Side-chain changes in a minibinder against YceD

The target was the large ribosomal RNA subunit accumulation protein YceD from Desulfurobacteriaceae.

Target sequence: MKRKINLNEVTDKEPIKVDTEIQPSLLELPKEEVVSSTPFKLHIEVYKKPVGYDIYGRIEGEVELICSRCNKSFKEKMRKSFYYQLMPTSEITGGEIKAGDLDVKFADSDALDLAEVVKEQVLLNLPLKPLCDEQCQVPDVPFEEGSIEEDKRWEKLKTFKDKLKEKEK

Starting binder sequence: DEFVEAFYRFYIIFVRWARREGLMSRAVRRAFARLRRALERGGSDAIIRRYNEARLVIKRYLREKRRLESD

This is the structural model for those sequences.
């Protein structure tokens, strides 16, 4: 399997196009976010620009995530197209910043590591708040209305739920 | 060093932009703090790495916001 693209081989007339598959062991995805994954198919195209390169591609695979509400693991398919510019660090400027500037990655290396490309795209496309089901809810503490000393626990849990709702905004 | 100074000016503008756009989540602030520490040490490889990490964290947040607004 091809694992690197030599950027020196990309020319104005000859972009590089690669189809490959990256094994999970090479992705090194953080275990706190991704329990496991399938191999990821990668299609990537690299075009030479007057300065830097344009990178287009697609990834396809599946990730196993932990639900942020119920803590159960679940699997989610990931099929995403992507684009970014790869620019030499000499192109850093103090000009105005726009959202599109997040599509600029700085690097001075002659090699594009395809496992790193896939890892970055997987991480980018993970949900910030994974949910196994849109209707999944935080488990409630059993209501203990007949209990003499349970009001304090209920009040603490209610406050905790309120804090979770504010962080999700 | 010219590289470090240029990147520090860019960092200041980047943080200001992120704040104006409402992108200063806890994760984004941590990424900026790591980048600031790399700038203070002056290692070019570390600065580039922390910038690219901050870019991805912020871009991930923006993708989630766009996804929610599309629903």
């Amino acid at each position: 399997m091809k694992r690197k693209i030599n950027l020196n081989e990309v020319t104005d007339k000859e972009p590089i196009k690669v189809d490959t598959e990256i094994q999970p062991s090479l992705l090194e995805l953080p275990k706190e976010e991704v329990v496991s994954s399938t191999p990821f198919k990668l299609h990537i195209e690299v075009y030479k620009k007057p300065v830097g390169y344009d990178i287009y591609g697609r990834i396809e695979g599946e990730v196993e995530l932990i639900c942020s509400r119920c803590n159960k693991s679940f699997k989610e398919k990931m099929r995403k197209s992507f684009y970014y510019q790869l620019m030499p660090t000499s192109e850093i400027t103090g000009g105005e910043i726009k959202a599109g500037d997040l599509d600029v990655k700085f690097a001075d290396s002659d090699a594009l590591d395809l496992a790193e490309v896939v890892k970055e795209q997987v991480l980018l496309n993970l949900p910030l708040k994974p949910l196994c089901d849109e209707q999944c809810q935080v488990p409630d503490v059993p209501f203990e209305e007949g209990s003499i000393e349970e009001d304090k626990r209920w009040e603490k849990l209610k406050t905790f739920k309120d804090k979770l709702k504010e962080k999700e905004k | 060093d010219e590289f470090v100074e240029a990147f520090y000016r860019f960092y200041i503008i980047f943080v200001r932009w992120a704040r104006r756009e409402g992108l200063m989540s806890r994760a984004v602030r941590r990424a900026f703090a790591r980048l600031r520490r790399a700038l203070e040490r002056g290692g070019s490889d570390a600065i580039i790495r922390r910038y690219n990490e901050a870019r991805l964290v912020i871009k991930r947040y923006l993708r989630e916001k766009r996804r929610l607004e599309s629903d």

All structures and binding outcomes here were computed predictions, and none was measured in an experiment.

1. Swapping in R55F made the binder weaker in prediction than the starting design, the first baseline. In binder helix 3, Arg55 had hydrogen-bonded to the backbone of target Leu102 and lain against Leu102 and Lys105. Phenylalanine kept only the nonpolar contact with Leu102. Its ring cannot donate that hydrogen bond, which probably contributed to the loss.

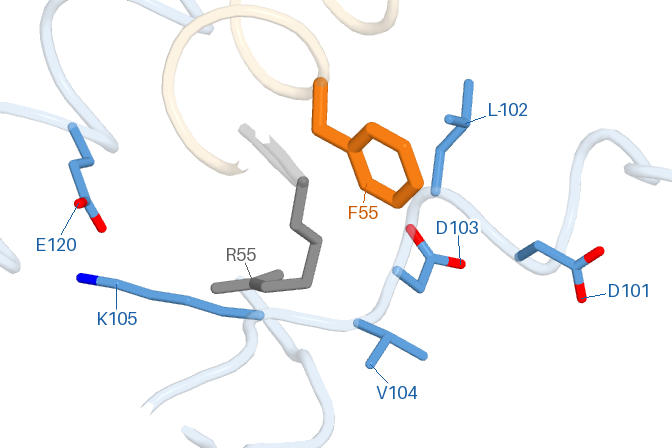
R55F near target Leu102 and Lys105, with the old side chain gray, the new one orange and target residues blue. Dashes in these pictures mark polar contacts in a single prediction; a bond that most other predictions lack is treated as absent in the text.

2. What R60S produced was weaker predicted binding. Arg60, in binder helix 3, had formed a salt bridge with target Glu33, touched Leu124, Leu126 and Leu128, and hydrogen-bonded to the backbone of Leu126 and Pro127. Serine managed only a bond to the Leu124 backbone, suggesting that this site suited arginine's reach and charged tip.

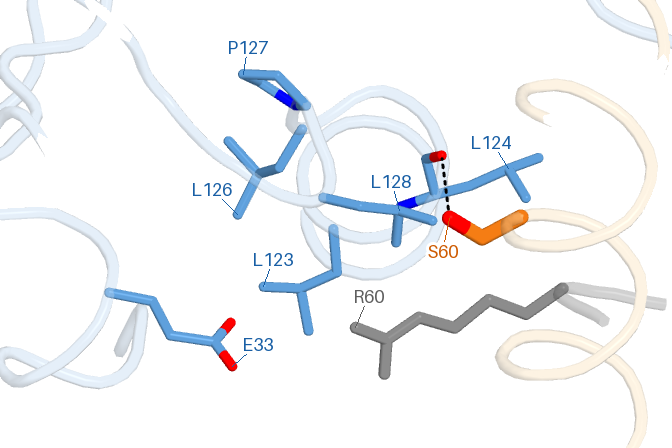
R60S beside target Glu33, Leu124, Leu126, Pro127 and Leu128.

3. Predicted affinity for E64D was essentially unaltered. The shorter acid in binder helix 3 still rested against target Leu128, as glutamate had. The mutation was not kept.

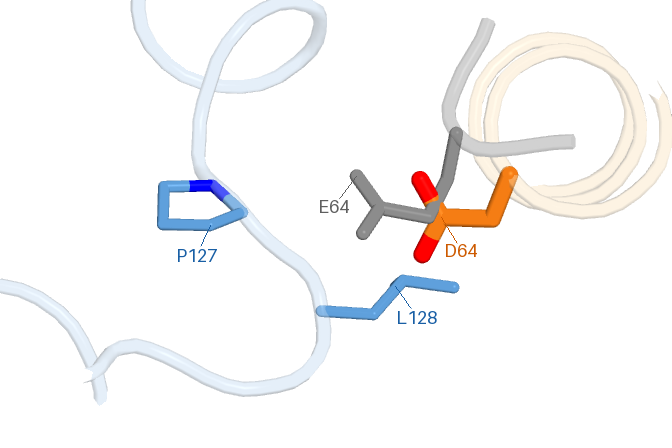
E64D beside target Pro127 and Leu128.

4. According to the structural model, F3M, Y51A and R67V together left binding about the same, and the baseline stood. In binder helix 1, Met3 only grazed target Thr89, where phenylalanine had rested. In helix 3, Ala51 lost tyrosine's contact with target Phe106 and its bond to the Val104 backbone, while binder position 67 had no lasting partner either way. The binder shifted, and new contacts, including a hydrogen bond from its Asn52 to target Glu120, may have compensated.

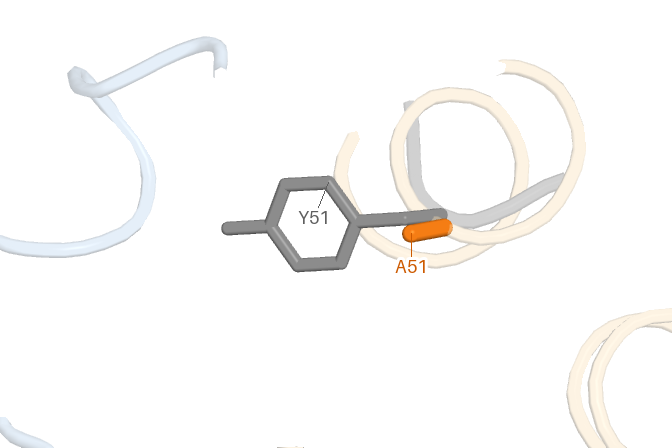
Y51A, with the old binder laid onto the new pose.

5. With F3E, F7N and I58E swapped in, predicted binding was far weaker. Binder Phe3, Phe7 and Ile58 had covered target Thr89, Ile92 and Leu102, respectively, and the variant could not be placed reliably. Putting charged or polar groups on largely nonpolar surfaces was a plausible cause, though no single mutation could be blamed.

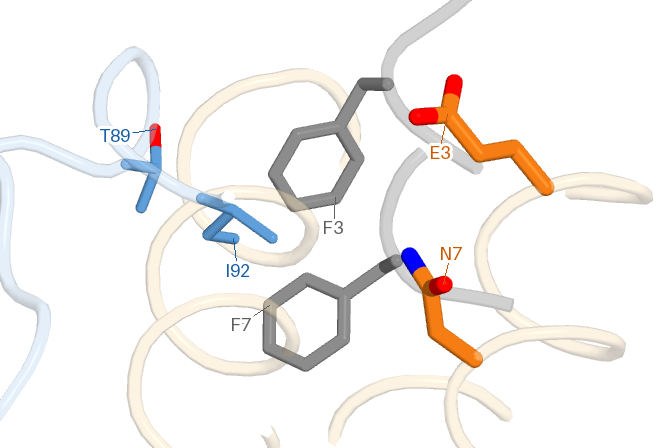
F7N and F3E near target Thr89 and Ile92, with the variant laid onto the earlier design's pose.

6. The combination of F7V, R26W and R60V produced much weaker predicted binding, with no dependable bound arrangement. Valine was shorter than binder Phe7, which had met target Ile92, and could not reproduce the polar bonds of binder Arg60. Position 26, in binder helix 2, had made no stable contact. Variant 2 made the loss of Arg60 a likely contributor.

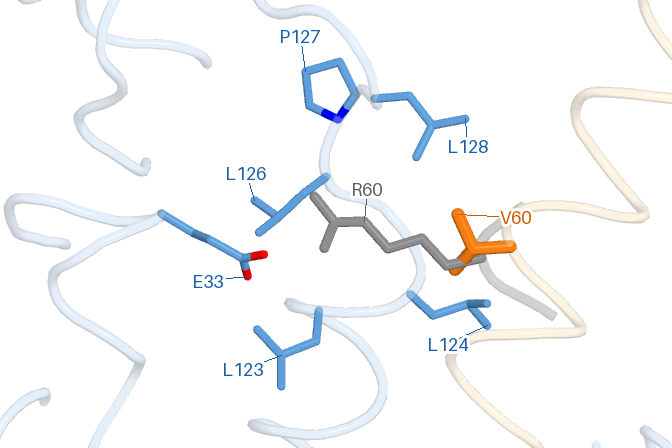
R60V beside target Glu33, Leu124, Leu126 and Leu128.

7. For A6V, computed affinity was about level with the baseline. Alanine in binder helix 1 had just brushed target Ile92, and the larger valine settled against it. The added contact brought no evident benefit, and the mutation was dropped.

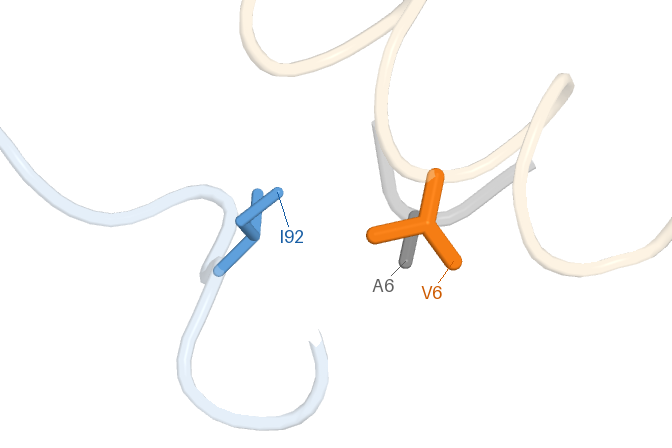
A6V beside target Ile92.

8. In the model, I58H decreased binding. Ile58, in binder helix 3, had leaned on target Leu102, whereas the histidine variant's placement was too uncertain to assign contacts. A bulky polar ring was presumably a poor partner for leucine.

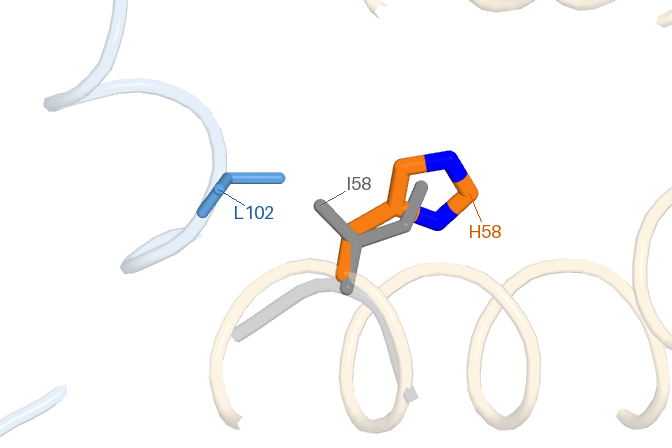
I58H beside target Leu102.

9. Swapping in I58V gave a far stronger predicted binder, which became the baseline. Valine, one carbon smaller, still touched target Leu102. Elsewhere, binder Phe7, Phe14 and Leu62 gained contacts with target Thr89, Ile97 and Ala99, respectively, while binder Tyr51 lost its backbone hydrogen bond. A smaller side chain that remained hydrophobic may have let the helices seat more comfortably.

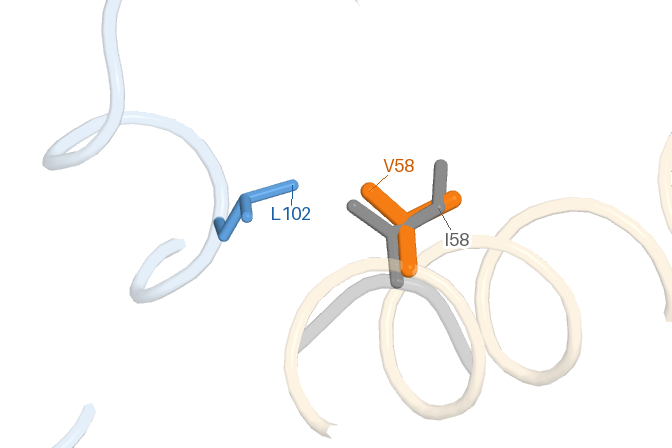
I58V beside target Leu102.

10. What W17V produced was a large drop in predicted binding. Trp17, in binder helix 1, had spanned target Ile97, Lys98, Ala99 and Leu102. Valine held none of them, the binder shifted, and the contacts just gained by its Phe14 and Leu62 disappeared. The broad indole ring appeared to anchor this region.

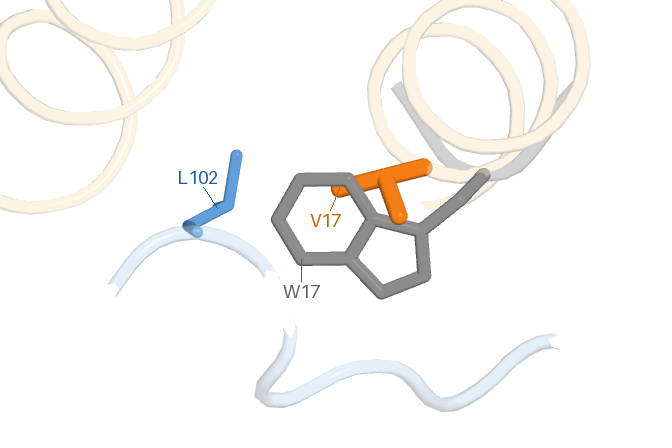
W17V near target Leu102, with the old binder laid onto the new pose.

11. Predicted affinity for N52M, V58N and K59I, all in binder helix 3, was severely compromised. Met52 stayed against target Lys105 but lost the bond to the Phe106 backbone. Binder Asn58 let go of target Leu102, and binder Ile59 kept lysine's nonpolar contacts without its salt bridge to target Asp103. The pose also moved, and the separate costs could not be untangled.

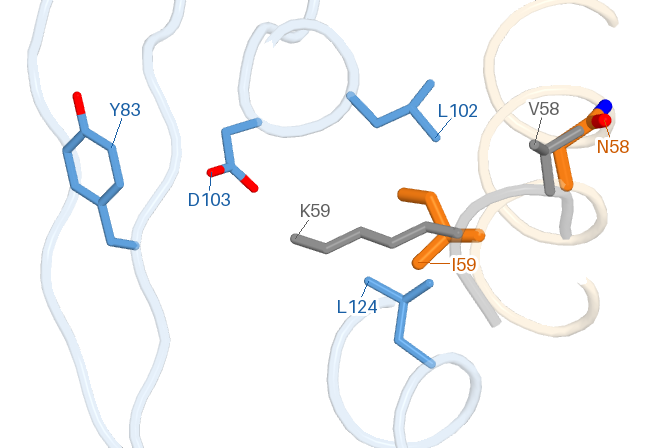
K59I and V58N near target Tyr83, Leu102, Asp103 and Leu124.

12. According to the model, Y61R reduced binding. Tyr61, in binder helix 3, had lain against target Leu128, while arginine found no lasting partner. An aromatic face probably covered that leucine better than a flexible, charged chain could.

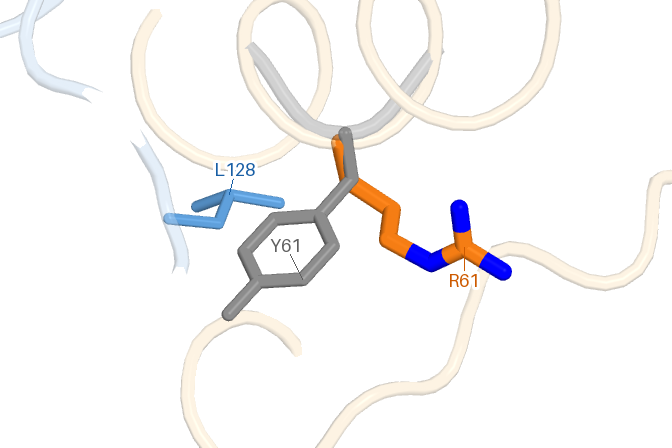
Y61R near target Leu128, with the old binder laid onto the new pose.

13. With F10L swapped in, the binder ended up stronger in prediction, and the mutation joined I58V in the baseline. Leucine in binder helix 1 kept phenylalanine's contact with target Ile92 but gave up Ile97, while binder Ala6 came to rest on Ile92. The smaller side chain may have allowed a closer fit to this target loop.

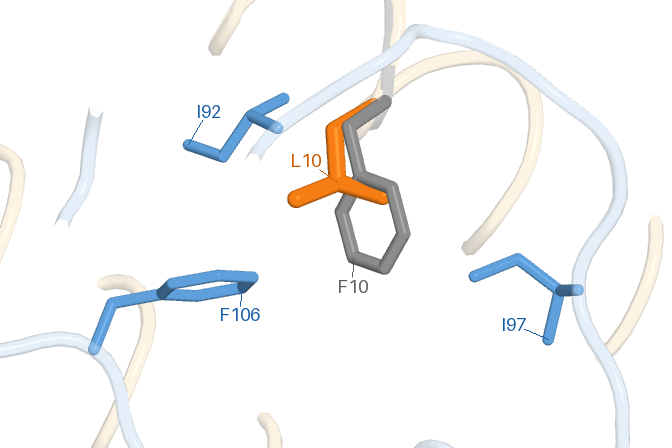
F10L near target Ile92, Ile97 and Phe106, with the old binder laid onto the new pose.

14. N52E produced weaker modelled binding. Glutamate in binder helix 3 still touched target Lys105, but lost asparagine's bond to the Phe106 backbone and sat close to target Glu120. Repulsion between the acids seemed the likelier cause, since variant 4 had lost the same bond without an overall penalty.

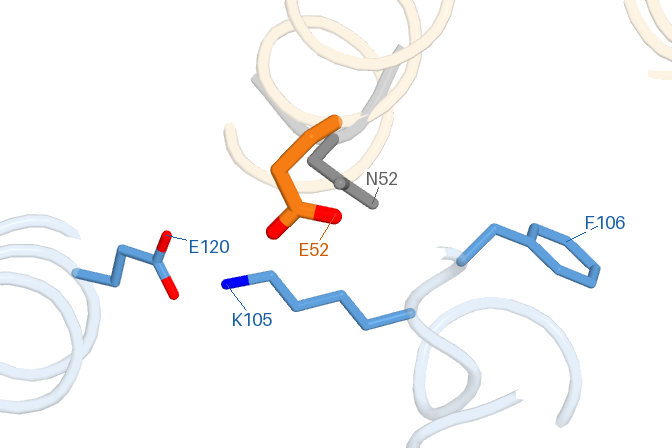
N52E beside target Lys105, Phe106 and Glu120.

15. Predicted affinity for I13N, F14L and S44R was improved, and all three entered the baseline. In binder helix 1, Asn13 traded isoleucine's contacts with target Glu96 and Ile97 for hydrogen bonds to the backbone of Gly94 and Gly95. Glycine leaves its backbone accessible, which suits an amide partner. Binder Leu14 met target Ile97, whereas phenylalanine had touched Leu102. In helix 3, Arg44 replaced an unengaged serine and formed a salt bridge with target Asp108. No mutation was tested alone, so the gain belonged to the set.

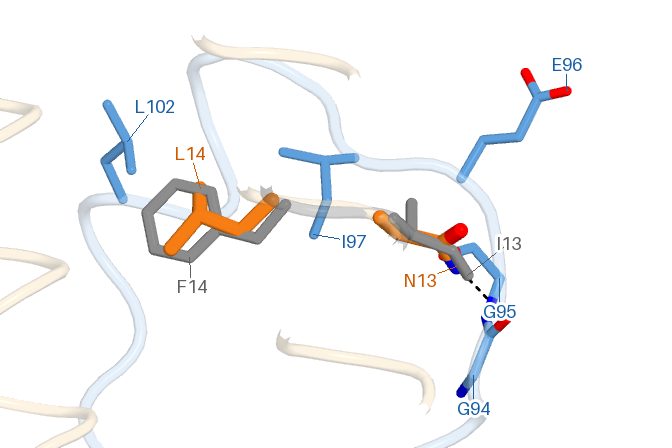
I13N and F14L near target Gly94, Gly95, Ile97 and Leu102, with the old binder laid onto the new pose.

16. The model indicated that R44I, Y61F and R63A, all in binder helix 3, decreased binding. Ile44 lost the salt bridge to target Asp108, and binder Ala63 lost arginine's contact with target Leu124 and its hydrogen bond to Asn125. Binder Phe61 still covered target Leu128, so the missing arginines were the more plausible explanation, although neither was isolated.

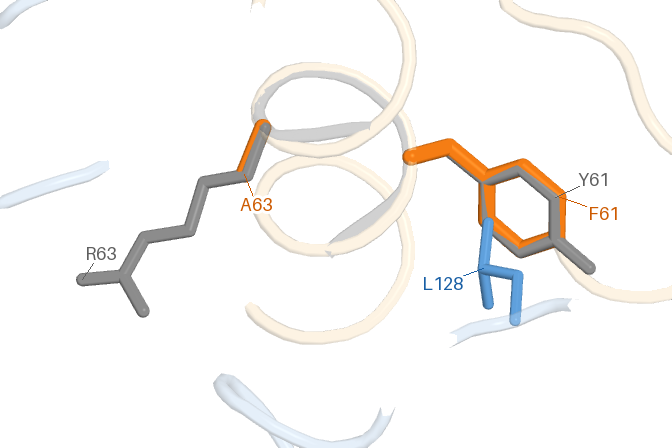
Y61F and R63A near target Leu128, with the old binder laid onto the new pose.

The best design overall was variant 15, carrying F10L, I13N, F14L, S44R and I58V. It was predicted to bind far better than the start, through a confidently modelled interface.

Final binder sequence: DEFVEAFYRLYINLVRWARREGLMSRAVRRAFARLRRALERGGRDAIIRRYNEARLVVKRYLREKRRLESD

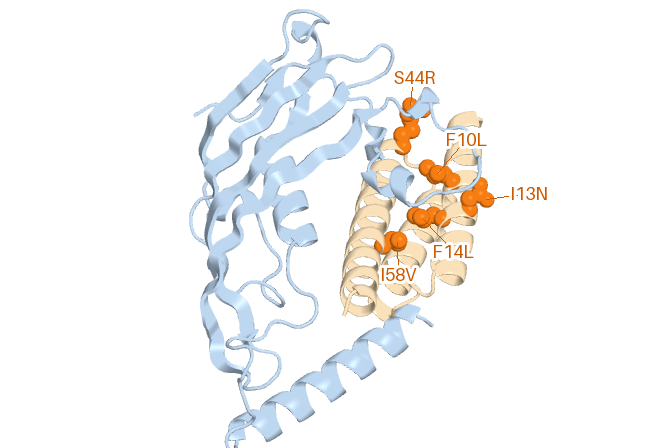
The whole final complex, with the target pale blue, the binder pale orange and side chains that differ from the start as orange spheres.

On binder helix 1, the predictions favored a broad aromatic, Trp17, across target Ile97, Lys98, Ala99 and Leu102, and hydrophobic side chains at positions 3, 7 and 10 against target Thr89 and Ile92. Leucine was preferred to phenylalanine at 10. Binder Asn13, facing the target's glycine backbone, was favored as a set with Leu14 and helix 3's Arg44.

On binder helix 3, they favored a small hydrophobic Val58 against target Leu102, an aromatic at 61 against target Leu128, and arginines at 55 and 60 to bond with the target backbone. Binder Arg44, Lys59 and Arg60 paired with target Asp108, Asp103 and Glu33, respectively, though only Arg60 was varied alone. The changes to avoid, by these predictions, were small side chains at binder positions 17 and 60, phenylalanine at 55, polar ones at 58, arginine at 61, and an acid at 52 next to target Glu120.